# Reshaping a nanobody against GABA type A receptor-associated protein

The starting design was a 121-residue nanobody that sat against GABA type A receptor-associated protein mainly through its third binding loop, CDR3. All structures and outcomes here were computed, and none was tested experimentally.

Target sequence: MKFLYKEEHPFEKRRSEGEKIRKKYPDRVPVIVEKAPKARIGDLDKKKYLVPSDLTVGQFYFLIRKRIHLRAEDALFFFVNNVIPPTSATMGQLYQEHHEEDFFLYIAYSDESVYGI

Starting nanobody: EVQLVESGGGLVQAGGFLRLSCELRGSTLSNYIVAWFRQAPGKEREFVAGMVGGTTYAEFVKGRFTISRDNAKSTVYLQMSSLKPEDTAIYFCARDLLAFDPSSPSSFDYWGRGTQVTVSS

In silico complex, binder last:
């Protein structure tokens, strides 16, 4: 999956920041959230978040819906490594499984159940 | 639905003391990142103090201010001492569950209306 954050920020800067944040806030995980390519959905004004580890994916999903200003009938899907994560997992579990070498977890969102369409 | 209500501002002489309060209405305070910012006329909002597990202070505070929280009352405090005329500003509290950088105003989506602090010489 492609993330503009990685194109705009050199790896060593991202890794240094992610490592510092993880050490400073061990009960939270750093997350990058971006709109998937070609998605027809509202924008987030922020890409970078520090998320409580015990927050469920479903709870995070709800918070992102509010920030995009989605209506109840509007579809929203998350993708982590091209897979839709289970809503019952915690953000800490998702981070442990899928964080990148820069210590960030990367999440794409879309109105479609398939990434990139 | 969720409201932040600041209080405790006012006019005080240099060297004096104030305690600002920020009450979180309609929600509980636990797990939130909370911060105080201030804005003087013609200037951008600047970070004063923040609380994410631990406390963080702007360099200009130099031990004069203390941030604390009371989760039972859903209230955050800023205890200010040794006040200077340059501390004159509107003081805002902000909170967010997901804020990445508590020292950056752009990290927060939920803000109070502010309370005026005026320090006379």
């Amino acid at each position: 999956m492609k993330f503009l954050y990685k194109e705009e920020h050199p790896f060593e800067k991202r890794r240094s920041e992610g490592e510092k944040i993880r050490k400073k806030y061990p009960d939270r995980v750093p997350v990058i959230v971006e709109k998937a390519p070609k998605a027809r959905i509202g924008d987030l004004d922020k890409k970078k978040y520090l998320v409580p580890s015990d927050l469920t994916v479903g709870q995070f999903y709800f918070l992102i819906r509010k920030r995009i200003h989605l209506r109840a009938e509007d579809a929203l899907f998350f993708f982590v490594n091209n897979v839709i994560p289970p809503t019952s997992a915690t953000m800490g579990q998702l981070y442990q499984e899928h964080h990148e070498e820069d210590f960030f977890l990367y999440i794409a969102y879309s109105d479609e159940s398939v990434y990139g369409i | 639905e969720v409201q932040l209500v600041e209080s405790g501002g006012g006019l005080v002489q240099a060297g004096g003391f104030l305690r600002l309060s920020c009450e979180l209405r309609g929600s509980t305070l636990s797990n939130y990142i909370v911060a105080w910012f201030r804005q003087a006329p013609g200037k951008e909002r600047e970070f004063v103090a923040g609380m994410v597990g631990g406390t963080t202070y702007a360099e200009f505070v130099k031990g004069r201010f203390t941030i604390s929280r009371d989760n039972a009352k859903s209230t955050v405090y800023l205890q200010m001492s040794s006040l200077k005329p340059e501390d004159t500003a509107i003081y805002f509290c902000a909170r967010d569950l997901l804020a990445f950088d508590p020292s950056s105003p752009s990290s927060f989506d939920y803000w109070g209306r502010g309370t005026q602090v005026t320090v006379s010489s």

Numbering is sequential along each chain, not by an antibody scheme, and substitutions always refer to the binder.

The binder's Leu98 paired its backbone with target Leu50 and set its side chain among target Tyr49, Val51, Phe60, Leu63 and Arg67. Its Phe100 occupied a second pocket, lined by target Glu17, Ile21, Pro30, Lys48, Tyr49, Leu50 and Phe104. Around these, binder Asn31 and Leu97 made backbone hydrogen bonds to target Arg28, while binder Asp96 and Asp109 formed salt bridges with target Arg67.

## Step 1: p.Val52Met, p.Phe100Trp and p.Asp109Met

For these substitutions, the model expected binding to rise, and the variant became the current lead. In CDR2, Met52 kept valine's contact with target Tyr25 and also reached Leu50. Trp100 met the same pocket residues as phenylalanine. Met109 traded salt bridges with target Lys46 and Arg67 for packing against Arg67. Added nonpolar contact may have helped, but no single change could be credited.

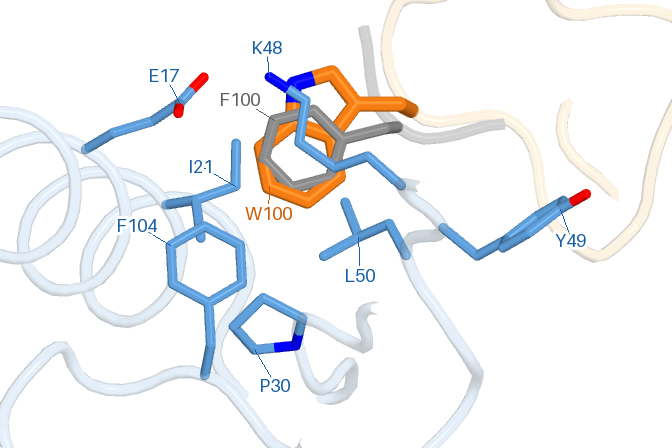
p.Phe100Trp among target Glu17, Ile21, Pro30 and Phe104, with the old side chain gray, the new one orange and target residues blue. These views use one predicted model apiece and draw its polar contacts as dashes; the text follows the consensus of the predictions, so the two can differ.

## Step 2: p.Ser107Glu

Set against the current lead, this variant showed superior predicted binding and was carried forward. Ser107 in CDR3 had only grazed target Lys46, whereas glutamate lay against it and formed a salt bridge. That plausibly restored the charge pairing given up with binder Asp109. Elsewhere, binder Met109 gained target Lys66, and binder Leu98 lost target Arg67.

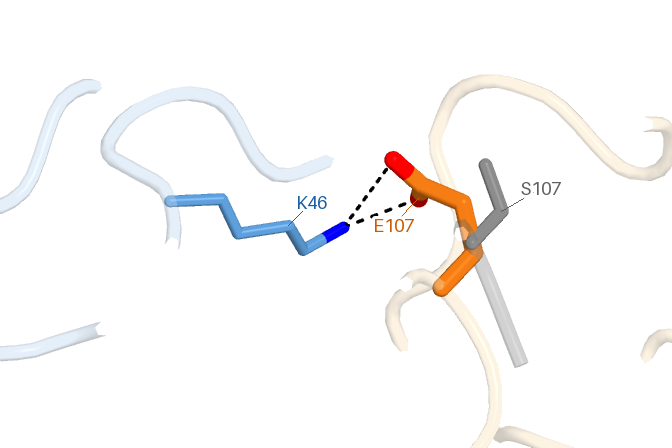
p.Ser107Glu beside target Lys46.

## Step 3: p.Gly53Met, p.Trp100Leu and p.Met109Tyr

According to the model, this trio likely diminished binding greatly, and it was dropped. No reliable placement emerged. Previously, binder Gly53 had brushed target Tyr25, Trp100 had filled its pocket, and Met109 had rested on target Lys66 and Arg67. Losing the aromatic ring was a reasonable suspect, though added bulk at either other position could have contributed.

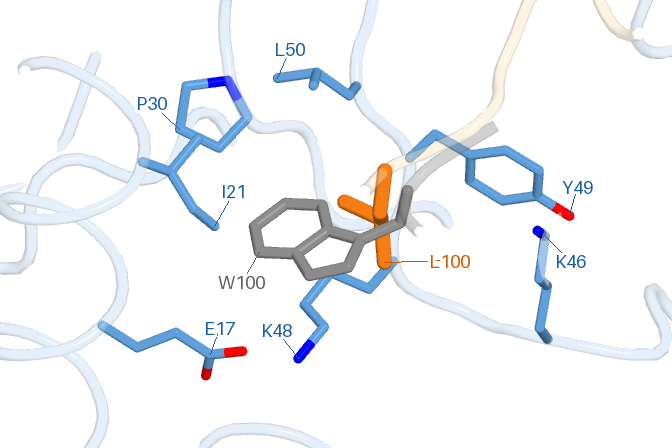
p.Trp100Leu with target Glu17, Ile21, Pro30 and Leu50.

## Step 4: p.Asp96Tyr, p.Leu97Ile and p.Leu98Glu

Predicted affinity declined steeply for this variant, leaving the current lead in place. The model could not settle on a complex. The changes removed the acid that paired with target Arg67, altered the leucine beside target Pro52, and put a charge where binder Leu98 had met a hydrophobic pocket. Their effects could not be separated.

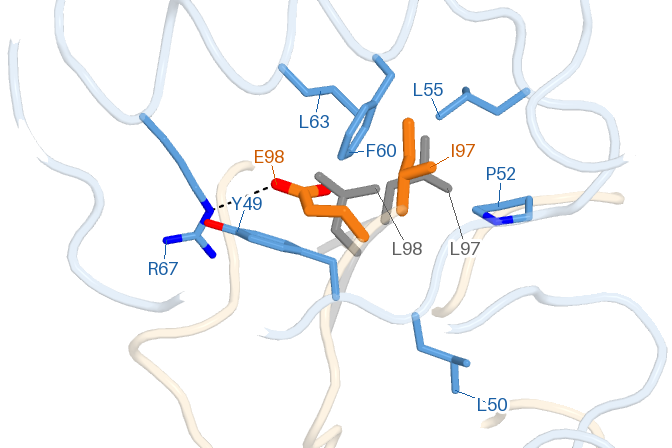
p.Leu98Glu and p.Leu97Ile near target Pro52, Phe60 and Leu63.

## Step 5: p.Leu97Gly and p.Ser106Arg

The model expected binding to fall sharply with this pair, which was discarded. Gly97 kept neither leucine's backbone hydrogen bond to target Arg28 nor its contact with Pro52. Ser106 had skimmed target Asp45 and Arg67, but arginine found no lasting partner. Glycine may have loosened CDR3, and a positive charge may have been unwelcome near this basic surface.

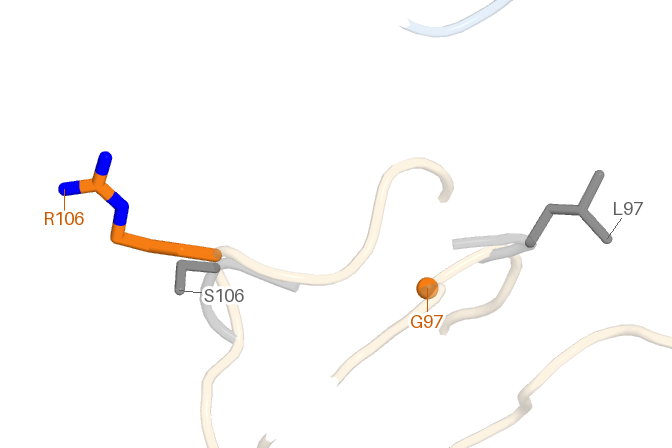
p.Leu97Gly and p.Ser106Arg, with the old binder laid onto the new pose and no target residue near enough to draw.

## Step 6: p.Ile33Ala and p.Val34Ser

This CDR1 variant proved superior to the current lead in predicted binding and replaced it. Ala33 largely withdrew from target Arg28, and position 34 had no stable target contact before or after. Binder Met52 now reached Arg28 but lost a backbone hydrogen bond to target Tyr25, while binder Asn31 took over target Pro52 from binder Leu97. The smaller residues may have let their neighbours settle, though the contacts gave no clear explanation.

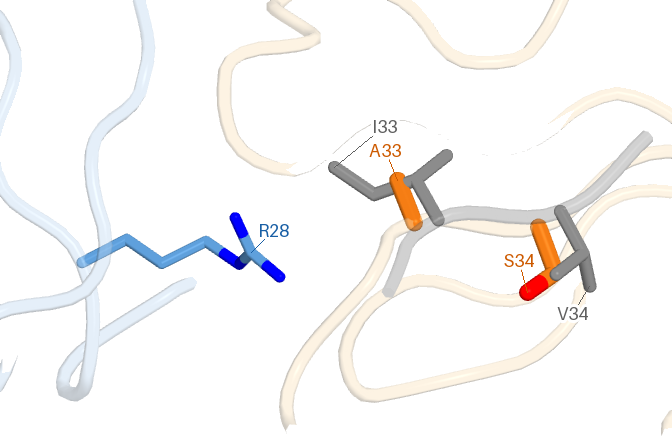
p.Ile33Ala and p.Val34Ser with target Arg28.

## Step 7: p.Tyr32Phe, p.Ala99Asp and p.Tyr110Arg

By the model's account, these changes likely weakened binding severely, so they were not kept. No trustworthy pose remained. Binder Tyr32 and Ala99 had made only glancing contacts, but Tyr110 had hydrogen-bonded to target Lys66. Arginine there might have repelled the lysine, and aspartate might have fitted poorly between the binder's two pocket residues.

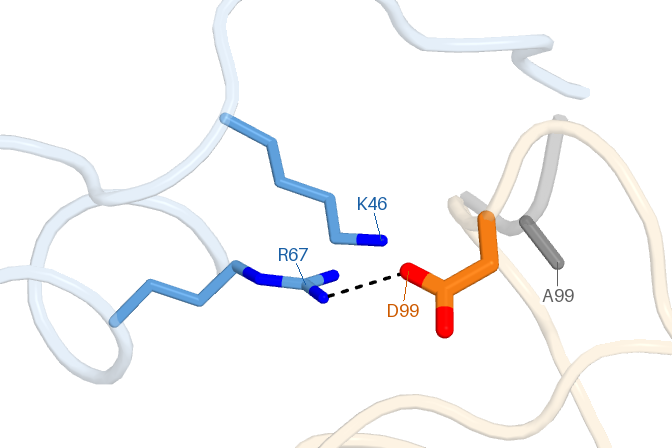
p.Ala99Asp near target Lys46 and Arg67.

## Step 8: p.Tyr32Phe and p.Ala99Lys

Computed affinity dropped heavily for this pair, and the current lead stood. Phe32 grazed target Arg28 as tyrosine had. Lys99 still brushed target Leu50 but no longer Lys46, and Leu50 lost both its backbone pairing with binder Leu98 and its contact with binder Met52. A long, charged residue at 99 may have disturbed the pairing, although p.Tyr32Phe was shared with step 7 and could not be cleared.

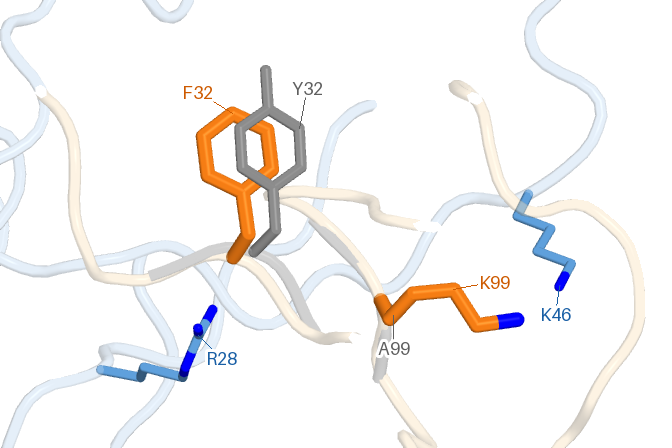
p.Ala99Lys and p.Tyr32Phe with target Arg28 and Lys46.

## Step 9: p.Leu98Tyr

For p.Leu98Tyr, the model expected a large fall in binding, and it was set aside. Tyrosine retained leucine's pocket contacts and backbone bond. However, binder Met52 lost target Leu50, and binder Tyr110 lost its hydrogen bond to target Lys66. The larger, polar-tipped ring perhaps fitted only by shifting the rest of the nanobody.

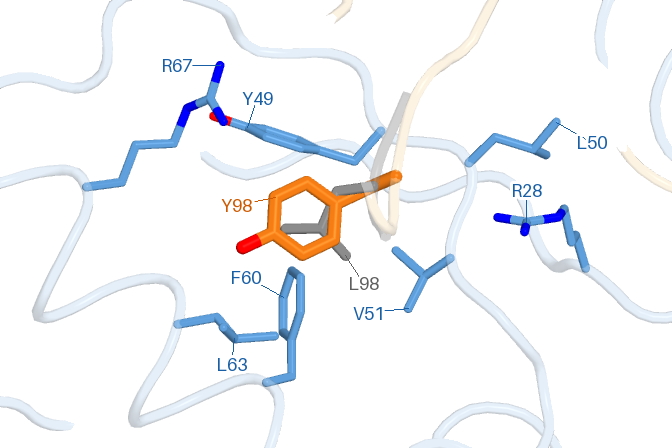
p.Leu98Tyr among target Tyr49, Val51, Phe60 and Leu63.

## Step 10: p.Leu98Glu

Against the current lead, this variant's modelled binding was far inferior, and it was rejected. Glutamate gained a salt bridge with target Arg67 and a backbone hydrogen bond to Lys46, but abandoned Val51 and Phe60. Binder Met52 again lost target Leu50. The new polar bonds apparently could not repay the cost of bringing a charge to a hydrophobic pocket.

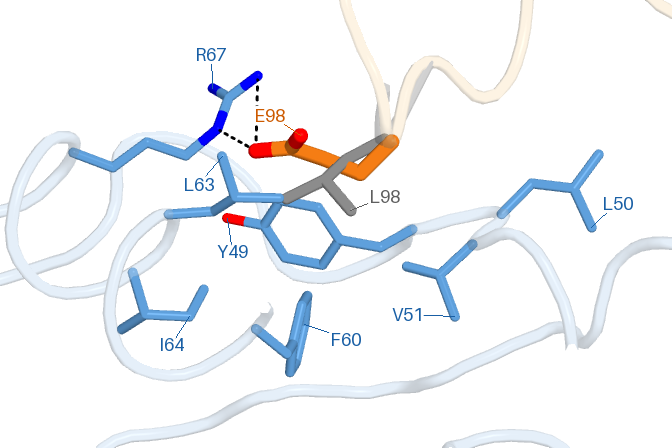
p.Leu98Glu with target Val51, Phe60 and Arg67.

## Step 11: p.Leu29Phe, p.Met52Ala and p.Trp100Phe

The model suggested that this combination likely diminished binding, so it went no further. In CDR1, Phe29 made fuller contact with target Leu55 and Gln59 and added Leu63. But Ala52 gave up methionine's packing against target Tyr25, Arg28 and Leu50, and Phe100 lost target Pro30. These losses presumably outweighed the gain.

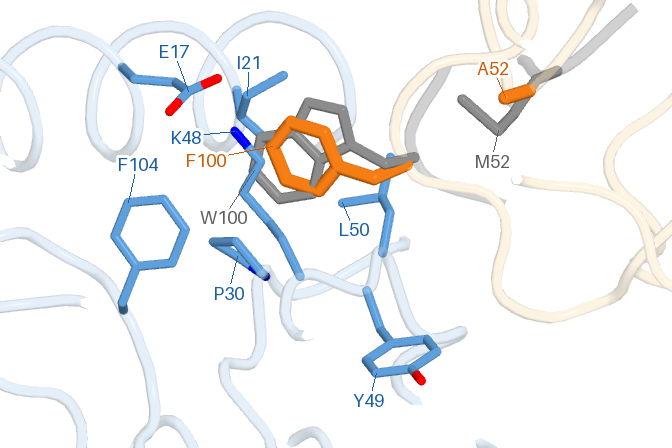
p.Trp100Phe and p.Met52Ala with target Ile21, Pro30 and Leu50.

## Step 12: p.Leu98Gln

Predicted affinity declined for p.Leu98Gln, which was not retained. Glutamine kept leucine's contacts and added a backbone hydrogen bond to target Lys46. Meanwhile, binder Leu97 and Tyr110 lost their hydrogen bonds to target Arg28 and Lys66, respectively. The penalty was milder than with glutamate, consistent with a neutral amide being less costly to bury than a charge.

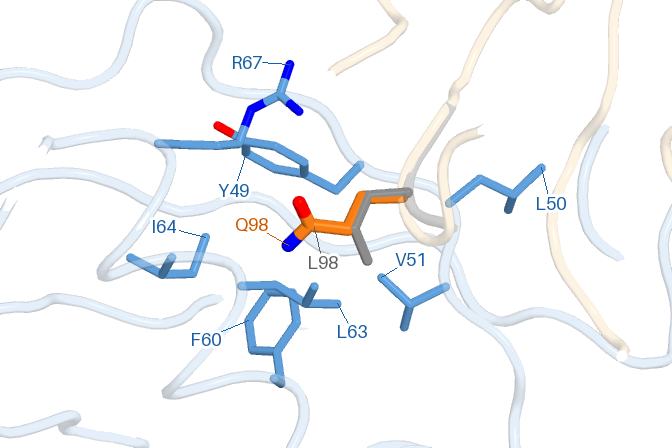
p.Leu98Gln among target Tyr49, Val51, Phe60 and Leu63.

## Step 13: p.Leu98Ala and p.Ala99Gly

Binding was expected to fall with these substitutions, and the current lead remained. Ala98 held the backbone pairing and still touched target Tyr49 and Val51, but fell short of Phe60 and Leu63. Gly99, like alanine, made only light contacts. Either the emptier pocket or a more flexible loop could have been responsible.

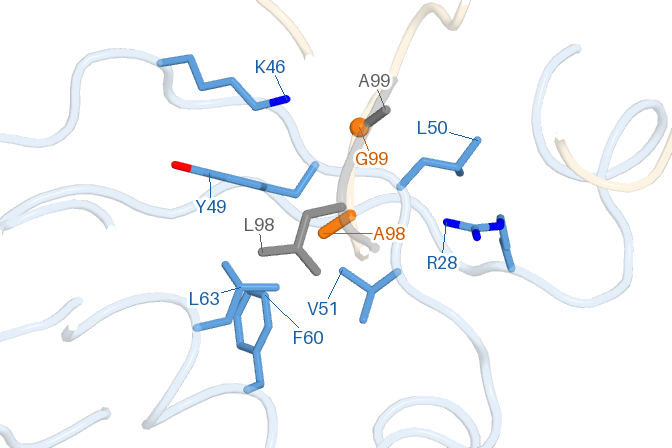
p.Leu98Ala and p.Ala99Gly with target Tyr49, Leu50 and Val51.

## Step 14: p.Leu29Gln, p.Asn31Glu and p.Trp100Ile

In predicted binding, this variant was greatly inferior to the current lead and was dropped. Gln29 lost leucine's faint contacts, and Glu31 kept the backbone bond to target Arg28 but lost Pro52. Ile100 no longer reached target Glu17, Pro30 or Phe104. As in step 3, an aliphatic residue may have underfilled that pocket, though it was never tested alone.

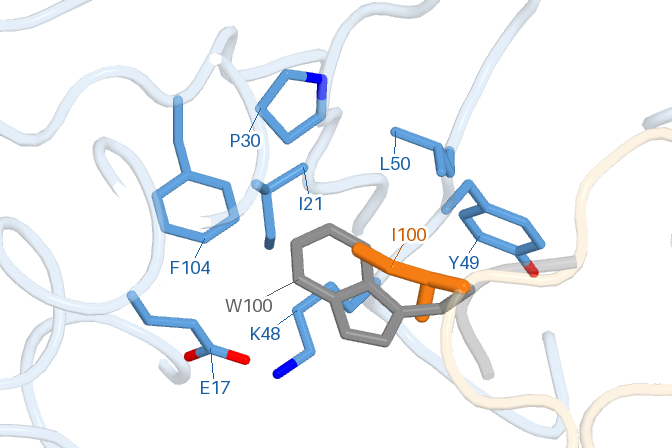
p.Trp100Ile with target Glu17, Ile21, Pro30 and Phe104.

## Step 15: p.Asp96Ile, p.Ala99Leu and p.Glu107Trp

Going by the model, these changes likely reduced binding drastically, and they were discarded. The binder could not be placed with any certainty. It had lost the acids that paired with target Arg67 and Lys46, and gained bulk at position 99, where alanine had skimmed target Lys46 and Leu50. Any of these might have destabilized the complex.

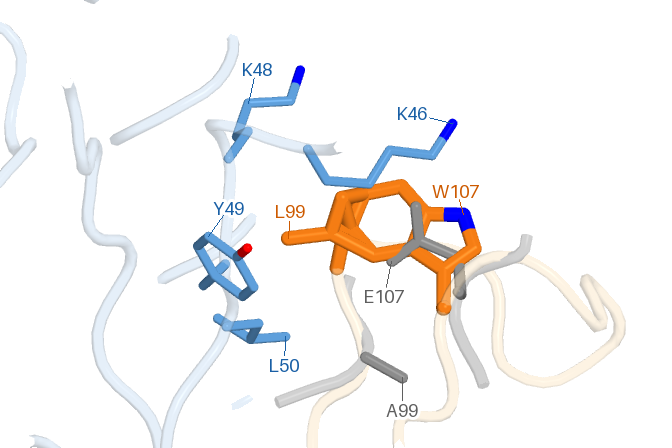
p.Glu107Trp and p.Ala99Leu near target Lys46 and Leu50.

## Step 16: p.Leu98Ala, p.Pro102Ile and p.Ser104Val

Predicted affinity improved for this variant, making it the current lead. Ala98 again lost target Phe60 and Leu63 and kept the Leu50 pairing, but now added a backbone hydrogen bond to Lys46. Positions 102 and 104 made no persistent target contact before or after, yet binder Ser106 and Glu107 gained backbone hydrogen bonds to target Arg67. The contrast with step 13 suggested that a reshaped CDR3 could accommodate alanine, without showing that alanine itself helped.

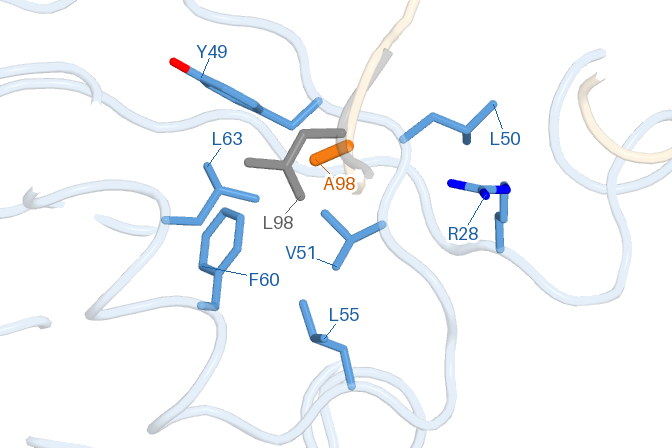
p.Leu98Ala with target Tyr49, Val51, Phe60 and Leu63.

## Step 17: p.Met52Gly, p.Asp96Ser and p.Ala98Ser

The model expected binding to plunge with this trio, which was not kept. Gly52 only brushed target Tyr25 and Arg28, Ser96 lost the salt bridge to target Arg67, and Ser98 lost target Val51. Backbone bonds from binder Leu97 and Glu107 also disappeared. Several supports had gone together, so none could be singled out.

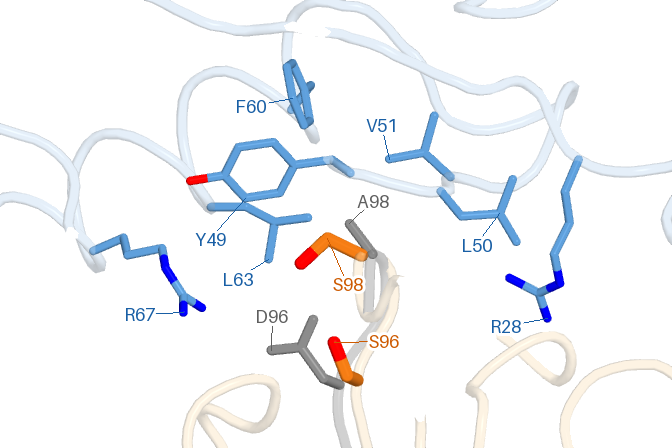
p.Ala98Ser and p.Asp96Ser with target Tyr49, Val51 and Arg67.

## Step 18: p.Tyr32Trp and p.Leu97Ile

This variant was essentially indistinguishable from the current lead in modelled binding and did not replace it. Trp32 remained marginal to target Arg28. Ile97 preserved leucine's contacts with target Arg28 and Leu63 and added Pro52 and Leu55, while binder Glu1 lost a salt bridge to target Lys66. Both conservative changes seemed tolerated, but the extra contacts brought no evident benefit.

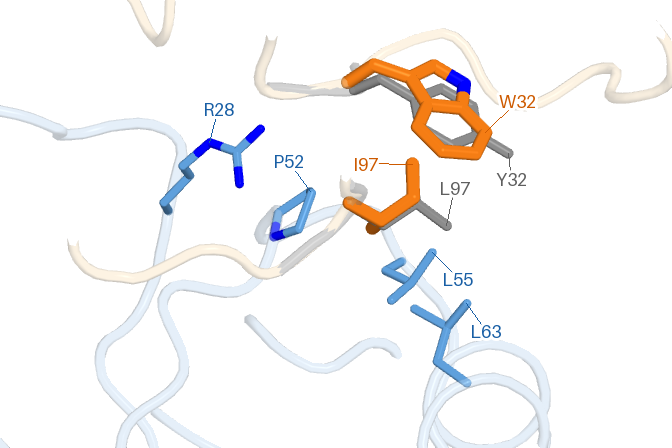
p.Leu97Ile and p.Tyr32Trp with target Arg28, Pro52, Leu55 and Leu63.

## Step 19: p.Trp100Phe

From the model's results, p.Trp100Phe likely had little effect on binding, and tryptophan stayed. Phenylalanine lost target Pro30 and Phe104 but kept the rest of the pocket, while binder Ala98 lost target Val51. Either aromatic ring apparently sufficed, hinting that the outcomes of steps 1 and 11 owed more to their other substitutions.

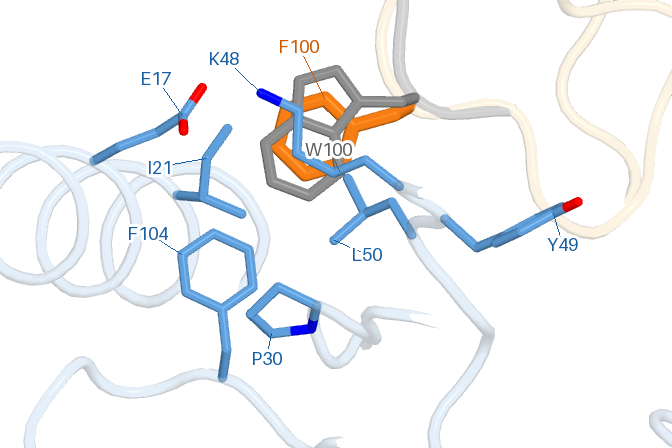
p.Trp100Phe among target Ile21, Pro30, Leu50 and Phe104.

## The resulting design

The best design came from step 16 and combined the substitutions of steps 1, 2, 6 and 16. It was predicted to bind far better than the start, with a confidently modelled interface.

Final nanobody: EVQLVESGGGLVQAGGFLRLSCELRGSTLSNYASAWFRQAPGKEREFVAGMMGGTTYAEFVKGRFTISRDNAKSTVYLQMSSLKPEDTAIYFCARDLAAWDISVPSEFMYWGRGTQVTVSS

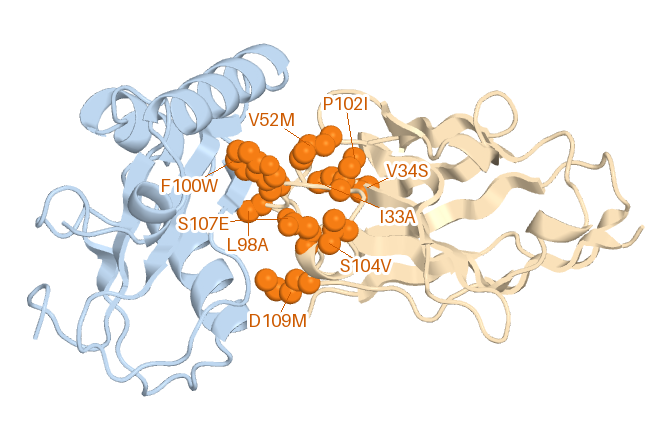
The final complex, with the target pale blue, the binder pale orange and side chains differing from the start as orange spheres.

## What this target wants from a binder

The predictions favored a CDR3 that paired its backbone with target Leu50 and placed tryptophan or phenylalanine from position 100 against target Ile21 and its neighbours. Binder position 98 suited a nonpolar residue, either leucine or, in the altered loop, alanine. Tyrosine, glutamate and glutamine each lowered predicted binding there, even when contacts were kept or added.

Around that core, the model favored acids at binder positions 96 and 107, facing target Arg67 and Lys46, with the clearest evidence for Glu107. The best design also used methionines at 52 and 109, leucine at 97 and small residues at 33 and 34. Variants with a non-aromatic residue at 100, anything but alanine at 99, a very small residue at 52, or no acid at 96 all had weaker predicted binding. Those changes always came with others, so they are best treated as risks to avoid rather than established causes.